# A nanobody on a Psychrobacillus cupin, side chain by side chain

The starting design is a 116-residue nanobody set against a cupin domain-containing protein from Psychrobacillus. Every structure and binding outcome here is a prediction, with no measured affinity behind it.

Target, possibly one domain of the full protein: MEYELLSPSSGKQMSFFKMIVSPGDGTEDPLMFHGGEECGFMLVGSLRLEIEGEVYFIDEGDSIYFDSSLPHRFTNDGDTNAVAVWTMTHSF

Starting nanobody: QVQLVESGGGLVQPRGSLRLSCAASGFTSPIIEMSWYRQAPGKEREMVSTIQVADDYANYSDSVKGRFTISRDNAKNTVYLHMNSLKPEDTAVYYCLALTISNAPWGQGTQVTVSS

The two are predicted to dock like this:
Amino acid sequence: MEYELLSPSSGKQMSFFKMIVSPGDGTEDPLMFHGGEECGFMLVGSLRLEIEGEVYFIDEGDSIYFDSSLPHRFTNDGDTNAVAVWTMTHSF
Amino acid sequence: QVQLVESGGGLVQPRGSLRLSCAASGFTSPIIEMSWYRQAPGKEREMVSTIQVADDYANYSDSVKGRFTISRDNAKNTVYLHMNSLKPEDTAVYYCLALTISNAPWGQGTQVTVSS
């Protein structure tokens, strides 16, 4: 999994980045949970998101929002790269 | 193998000071942010302070502003929480968290007890 920071390195409240998720790649175990909020927008391909036990599929042109304190993970279960822009707030 | 090891907790009198440390090792992705959380008995875990790795920008919860300072030693891959003017309400297990793009491991915690 690769990412490119799009916001300035001196950003205070949020990070904005582009991520490229290869087929079969994603977040590591165990499930992530941390402070803040996240929002993503799919540019290419699809991601499978699990948030608090519920499964969501986001495809090209879809967006998602969630509280990062909810246990979450994402994976690319497809056969092509998934590309998204993603933002997260720093805790608070 | 990813590890976060907290240390520096203990028993301290009101208005006392403590310094917590959290040493990070085994990360294969860049750490974006390191944080301290705490959990008092019967309460939910709450955020205390964060520091962004890129520029050391720090944030604090309202309950600790002006009393606690977060800092980091890049050479040792370690984050610190300098706690001053401690109150009984600060009694909790303090946890370290490191956030990367692909994981968010937690430390096992260090107990801080503030009593008269």

Residues are numbered sequentially along each chain, without antibody numbering conventions. The nanobody's CDR3 loop lies against the target's strand residues Y3, F17 and M88 and its loop around E28 and H34. CDR1 and CDR2 meet the target's H90 to F92 tail and the loop around G11, while framework residues Y37 and W106 hydrogen-bond to the target's backbone. Each variant is built on, and compared with, the best design so far, called the working design.

## Around the target's H34, M88 and H90

The first variant is L99→G, removing a CDR3 leucine that rests against the target's H34 and M88. The result is a large predicted loss, with no reliable pose. Glycine probably leaves a hole between those side chains and loosens the loop.

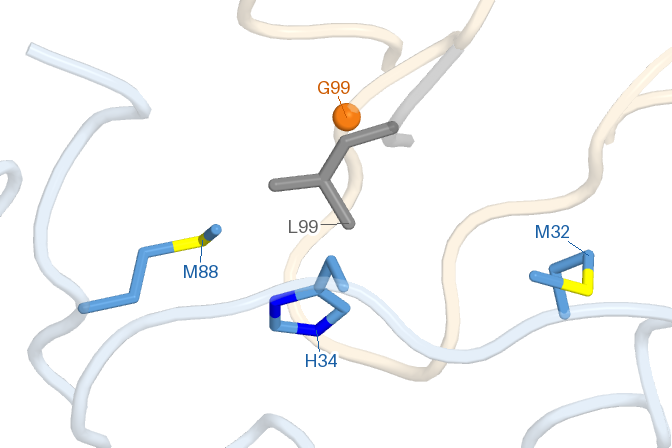
L99→G beside target M32, H34 and M88, with the old side chain gray, the new one orange and the target's residues blue. In every panel, a dashed line is a polar contact in that particular model; the text goes by what most predictions agree on, which may be fewer bonds.

Next, L99→M changes the same leucine, and A104→D replaces an alanine touching the target's M32. Computed binding drops sharply, and no placement is trustworthy. A charge beside nonpolar M32 could be costly, as could methionine's flexibility, but the effects can't be separated.

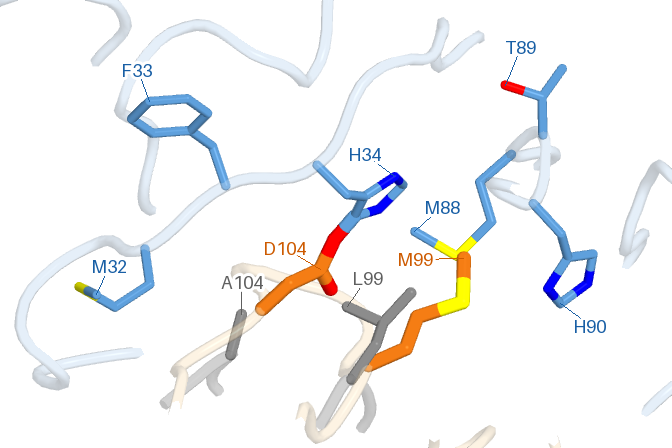
L99→M and A104→D near target M32, H34 and M88.

Q52→N shortens a CDR2 glutamine that hydrogen-bonds to the backbone of target G11 and K12 and leans on H90. This variant scores far below the working design and has no dependable pose. The amide remains, but one carbon less may put its partners out of reach.

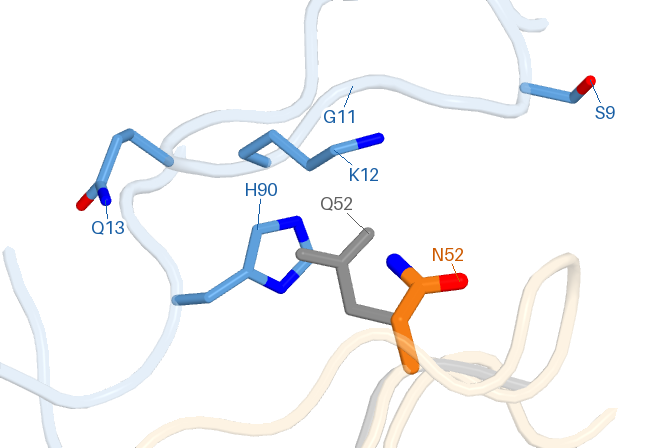
Q52→N laid onto the earlier design's pose, near target G11, K12 and H90.

L97→V and L99→S shrink two leucines that both contact the target's H34, with L99 also reaching M88. The pair is predicted to impair binding severely, leaving the docking uncertain. Lost nonpolar coverage of H34 is a plausible cause.

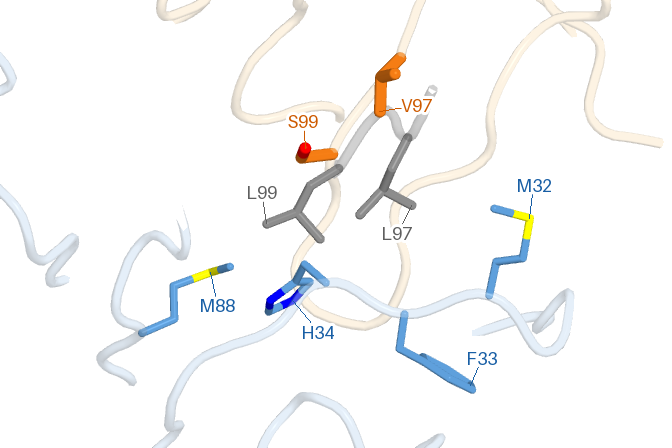
L97→V and L99→S around target H34 and M88.

## The tip of CDR3

The binder's S102 hydrogen-bonds to the target's E28, including a backbone-to-backbone link. With S102→D, computed binding goes down. The link survives and the aspartate touches target M1, but its negative charge now sits close to E28, and binder N103 stops packing against that glutamate. Repulsion is the likely problem.

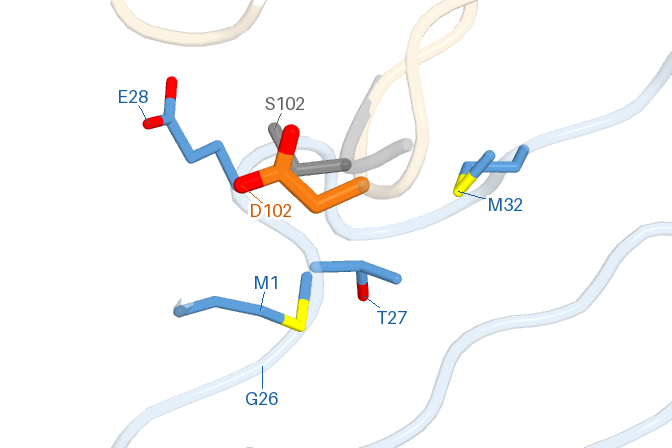
S102→D beside target M1 and E28.

I101→F puts a ring in place of an isoleucine nestled among the target's M1, Y3 and F17. It is computed to be unfavorable. The phenylalanine keeps Y3 and F17 and trades M1 for M88, while the whole pose shifts. This hydrophobic patch seems to care about shape as well as chemistry.

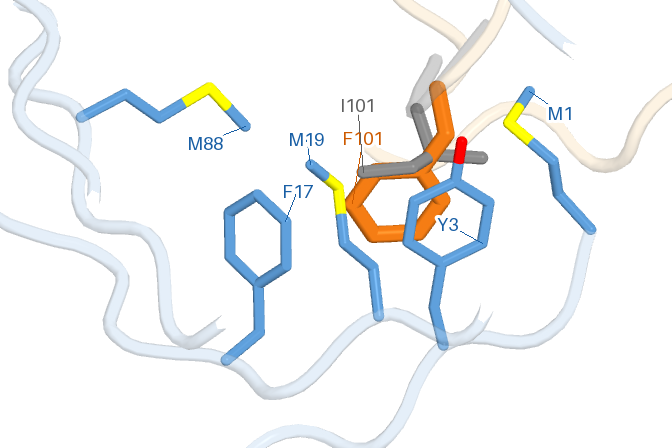
I101→F among target M1, Y3, F17 and M88.

## The target's tail and the flanking loops

In CDR2, T50 only grazes the target's S91. The mutation T50→Y brings a predicted gain and joins the working design. The tyrosine lies against target H90 and F92, and binder M47 now meets H90 too. An aromatic ring probably fills space that threonine left empty beside the target's own rings.

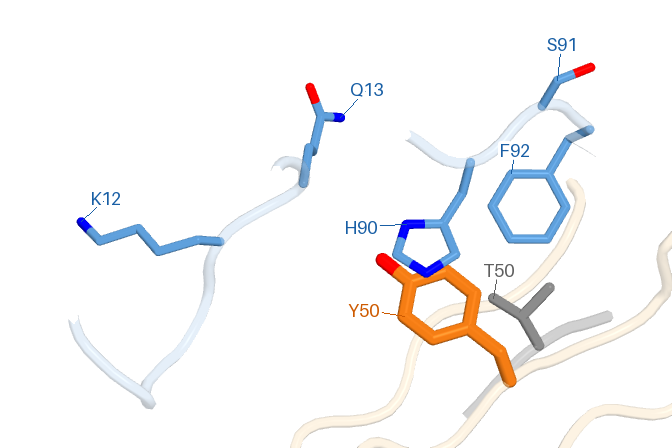
T50→Y beside target H90, S91 and F92.

Back in CDR3, I101→W and A104→F enlarge two residues. The isoleucine now touches target M19 along with M1, Y3 and F17, and the alanine sits on M32. The variant scores far below the working design, without a credible pose. Either ring, or both, may be too bulky.

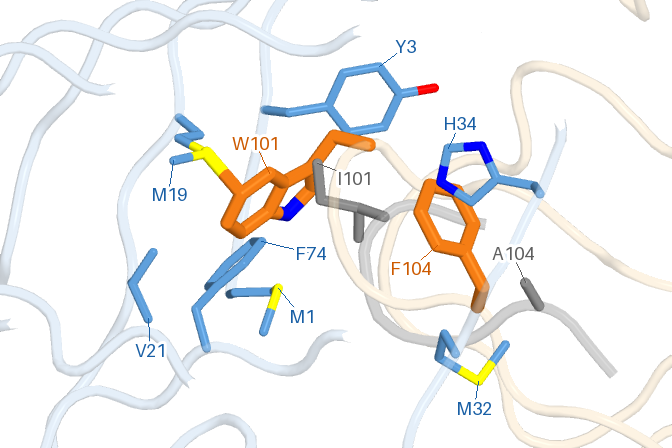
I101→W and A104→F near target M1, Y3, M19 and M32.

N59→Y replaces a CDR2 asparagine that rests on the target's F92. A large predicted loss follows. The tyrosine merely brushes target Q13 and F92, the binder's Y50 and S61 both lose F92, and its S102 loses a hydrogen bond to target E28. The added ring appears to disturb the packing around the tail.

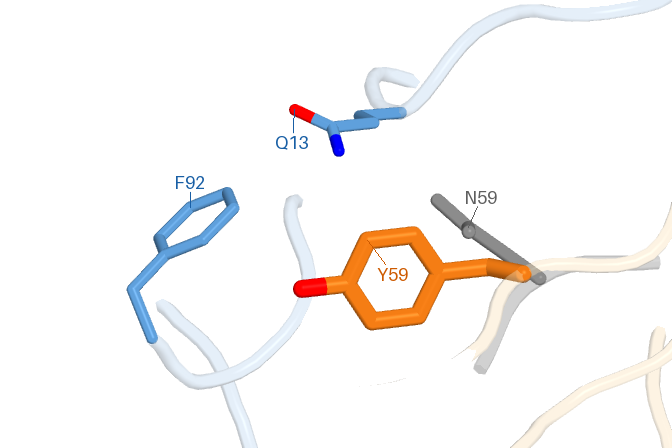
N59→Y near target Q13 and F92.

The following variant combines N59→L, again beside target F92, with L97→I, against target H34. Computed binding falls steeply and no pose is convincing. Losing the amide or moving the leucine's branch point could each matter, and this pairing can't say which.

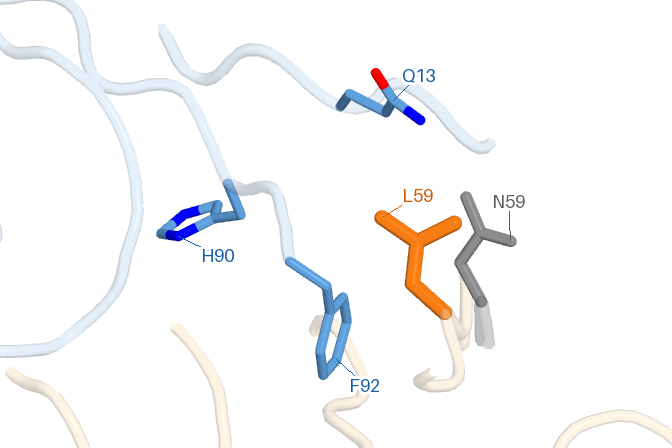
N59→L near target Q13, H90 and F92.

Y57→K swaps a CDR2 tyrosine lying on the target's G11 for a flexible, positive side chain. It is computed to be strongly unfavorable, with no reliable docking. A flat ring may suit the exposed backbone at glycine, and lysine would also bring like charge toward the target's K12.

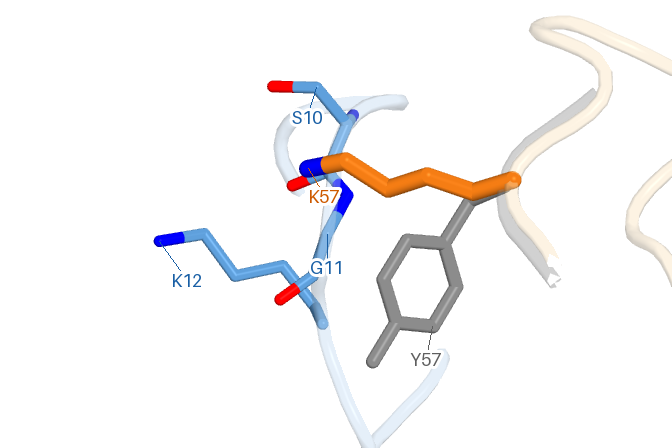
Y57→K laid onto the earlier design's pose, near target S10, G11 and K12.

A104→M lengthens the alanine on the target's M32, this time as a lone mutation. It is predicted to impair binding badly. Residue 104 now touches target M32 and F33, and its backbone hydrogen-bonds to D29. But the binder loses Y37's bond to the G35 backbone, L97's contact with H34 and a bond from S102 to E28. The extra bulk likely levers these neighbors away, outweighing new contacts elsewhere.

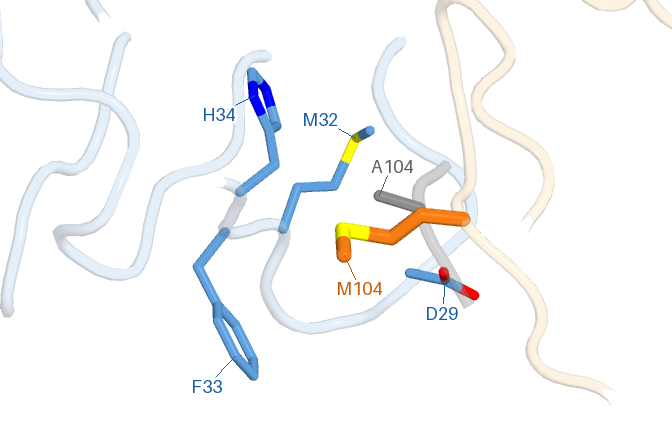
A104→M beside target D29, M32, F33 and H34.

## CDR1, CDR2 and the edges of the site

E33→N and D55→S remove two negative charges from the binder. E33 touches and hydrogen-bonds to the target's H90, while D55 touches S9 and bonds to the S10 backbone. Together they are predicted to improve binding, and both enter the working design.

N33 stays against H90 without the hydrogen bond, and S55 bonds to the backbone of target G11. Binder P30 gains target Y3 and M47 gains G35 and S91, although Y57 leaves G11. Neutral side chains may be cheaper to bury, or better tolerated by an acidic target, but neither mutation can be credited alone.

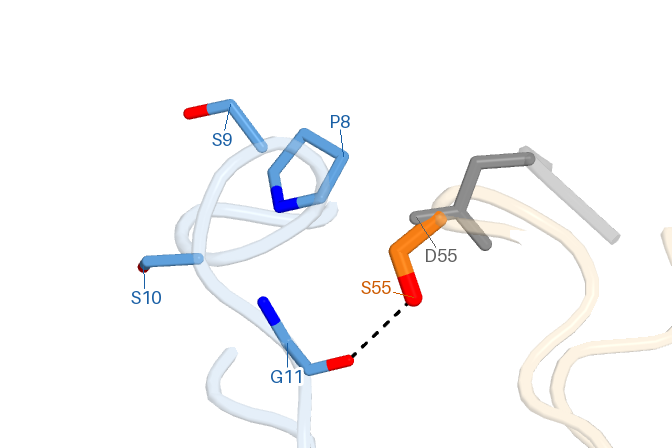
D55→S beside target P8, S9, S10 and G11.

P30→R replaces the CDR1 proline that now rests on the target's Y3. Computed binding goes down. Arginine touches Y3 as well, so the contacts don't explain the result. Proline's stiffness may help hold the loop.

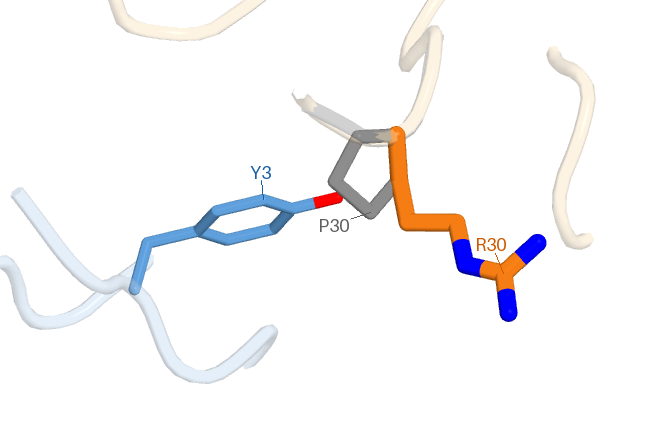
P30→R beside target Y3.

Y57→H changes a ring now lying against target K12, and I101→V trims the isoleucine among target M1, Y3, F17 and M19. The pair scores below the working design. Histidine keeps K12, whereas valine loses both methionines. A less well filled patch is a likely cause, though the histidine may contribute.

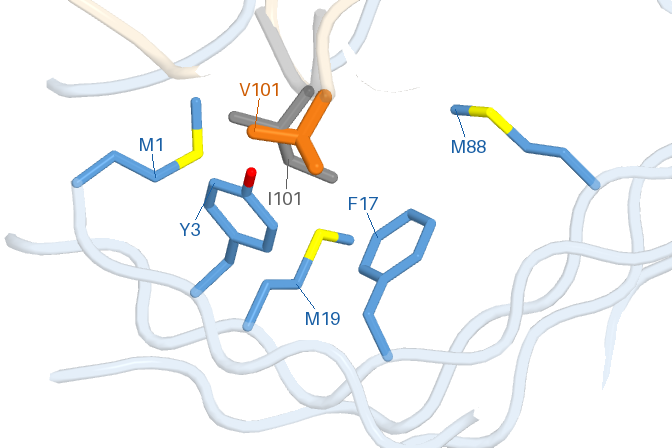
I101→V among target M1, Y3, F17, M19 and M88.

The CDR2 residue A54 touches the target's P8. Enlarging it with A54→L gives a predicted loss. Leucine reaches target Y3 and L5 instead, and nearby hydrogen bonds rearrange: binder Q52 gives up target S15 and the K12 backbone for the Q13 backbone, and S55 rebonds along G11 and K12. The larger side chain seems to nudge CDR2 out of its preferred seat.

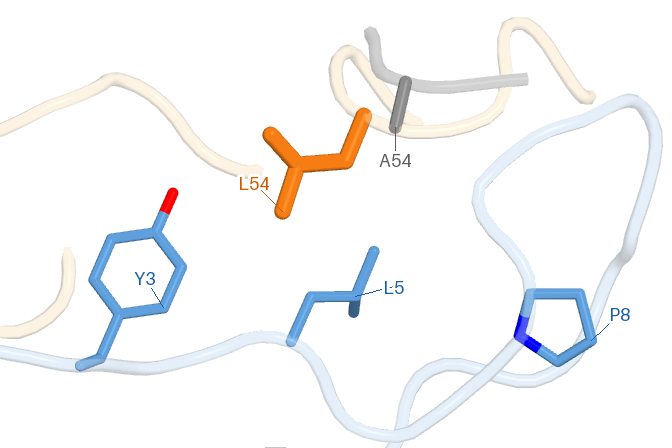
A54→L near target Y3, L5 and P8.

S55→V and A104→T introduce branched side chains at the serine bonded to target G11 and the alanine on target M32. Computed binding drops a long way. Valine touches target S9 and cannot make a side-chain hydrogen bond, while residue 104 trades M32 for a backbone bond to D29. Binder Y37 and M47 both lose target G35. This resembles the disruption from A104→M, but the valine may share the blame.

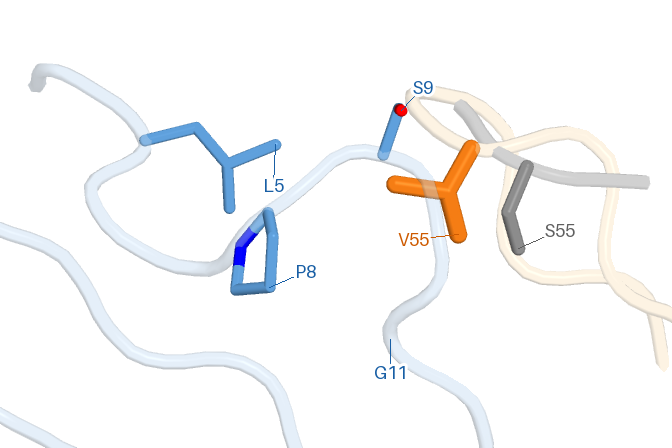
S55→V near target P8, S9 and G11.

N33→F places a ring where the binder's asparagine meets target H90. The predicted loss is large. The phenylalanine keeps H90 and adds target Q13, yet over in CDR3, A104 comes off target M32. A bulky residue here may alter how the whole nanobody sits.

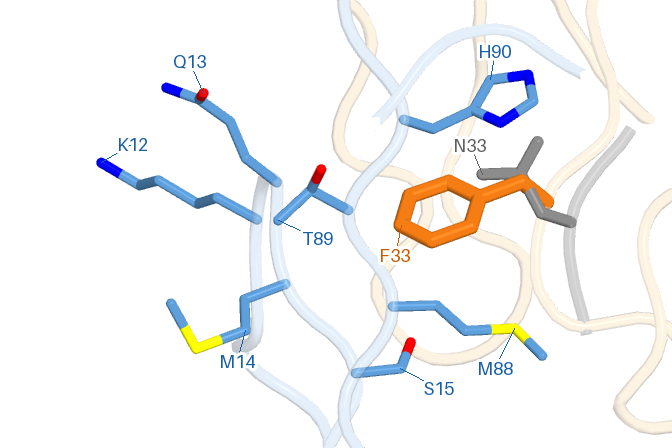
N33→F near target Q13, M88 and H90.

N33→S shrinks the same asparagine beside target H90, and Y50→D replaces the tyrosine on H90 and F92. This combination is computed to be unfavorable. Serine hardly reaches H90, while aspartate keeps both contacts and adds a hydrogen bond to H90. Binder M47 loses target S91, and Q52 loses its bond to S15. The new bond probably can't repay the smaller contact surface and added charge, though the two mutations aren't separated.

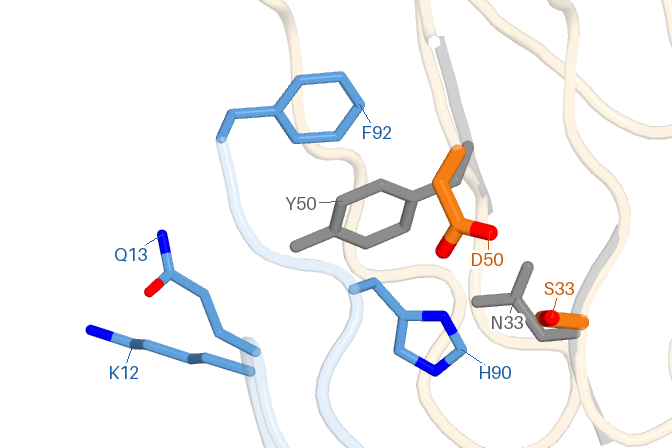
Y50→D and N33→S around target H90 and F92.

## What this target wants

The best design overall carries T50→Y, E33→N and D55→S. It scores far above the start, and its interface is modelled with confidence.

Final nanobody: QVQLVESGGGLVQPRGSLRLSCAASGFTSPIINMSWYRQAPGKEREMVSYIQVASDYANYSDSVKGRFTISRDNAKNTVYLHMNSLKPEDTAVYYCLALTISNAPWGQGTQVTVSS

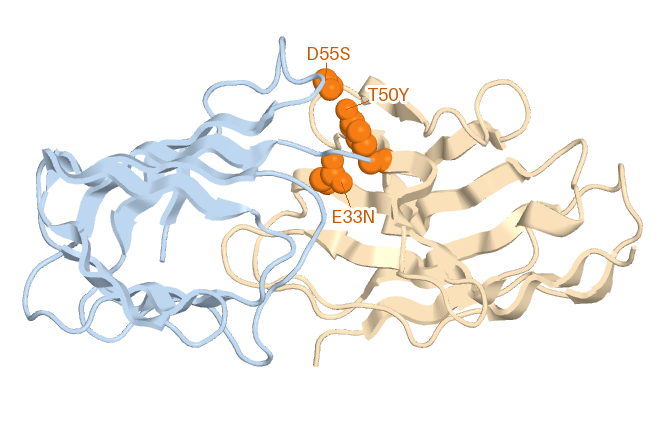
The whole final complex, target pale blue and binder pale orange, with side chains that differ from the start as orange spheres.

In CDR3, the predictions favor medium-sized aliphatic side chains: L99 against the target's H34 and M88, and I101 among its M1, Y3, F17 and M19. L97 also covers H34, though it was only changed in pairs. The binder's position 104 does best as a small alanine on target M32, and position 102 as a neutral serine beside target E28.

At the target's tail, they favor an aromatic Y50 against H90 and F92, flanked by the binder's compact, polar N33 and N59. Along the target's P8 to S15 stretch, they favor the full reach of Q52, a small A54, a hydrogen-bonding S55 and the ring of Y57. The evidence for N33 and S55 over the original acids is joint. Binder P30 on target Y3 is also preferred to arginine.

The predictions argue against negative charge near target E28, lysine at binder position 57, stripping the side chain from 99, and extra bulk at 33, 54, 59, 101 or 104. A larger side chain helps at position 50, where the original hardly touches the target. Where a residue already sits snugly, new contacts often come at the expense of those around it.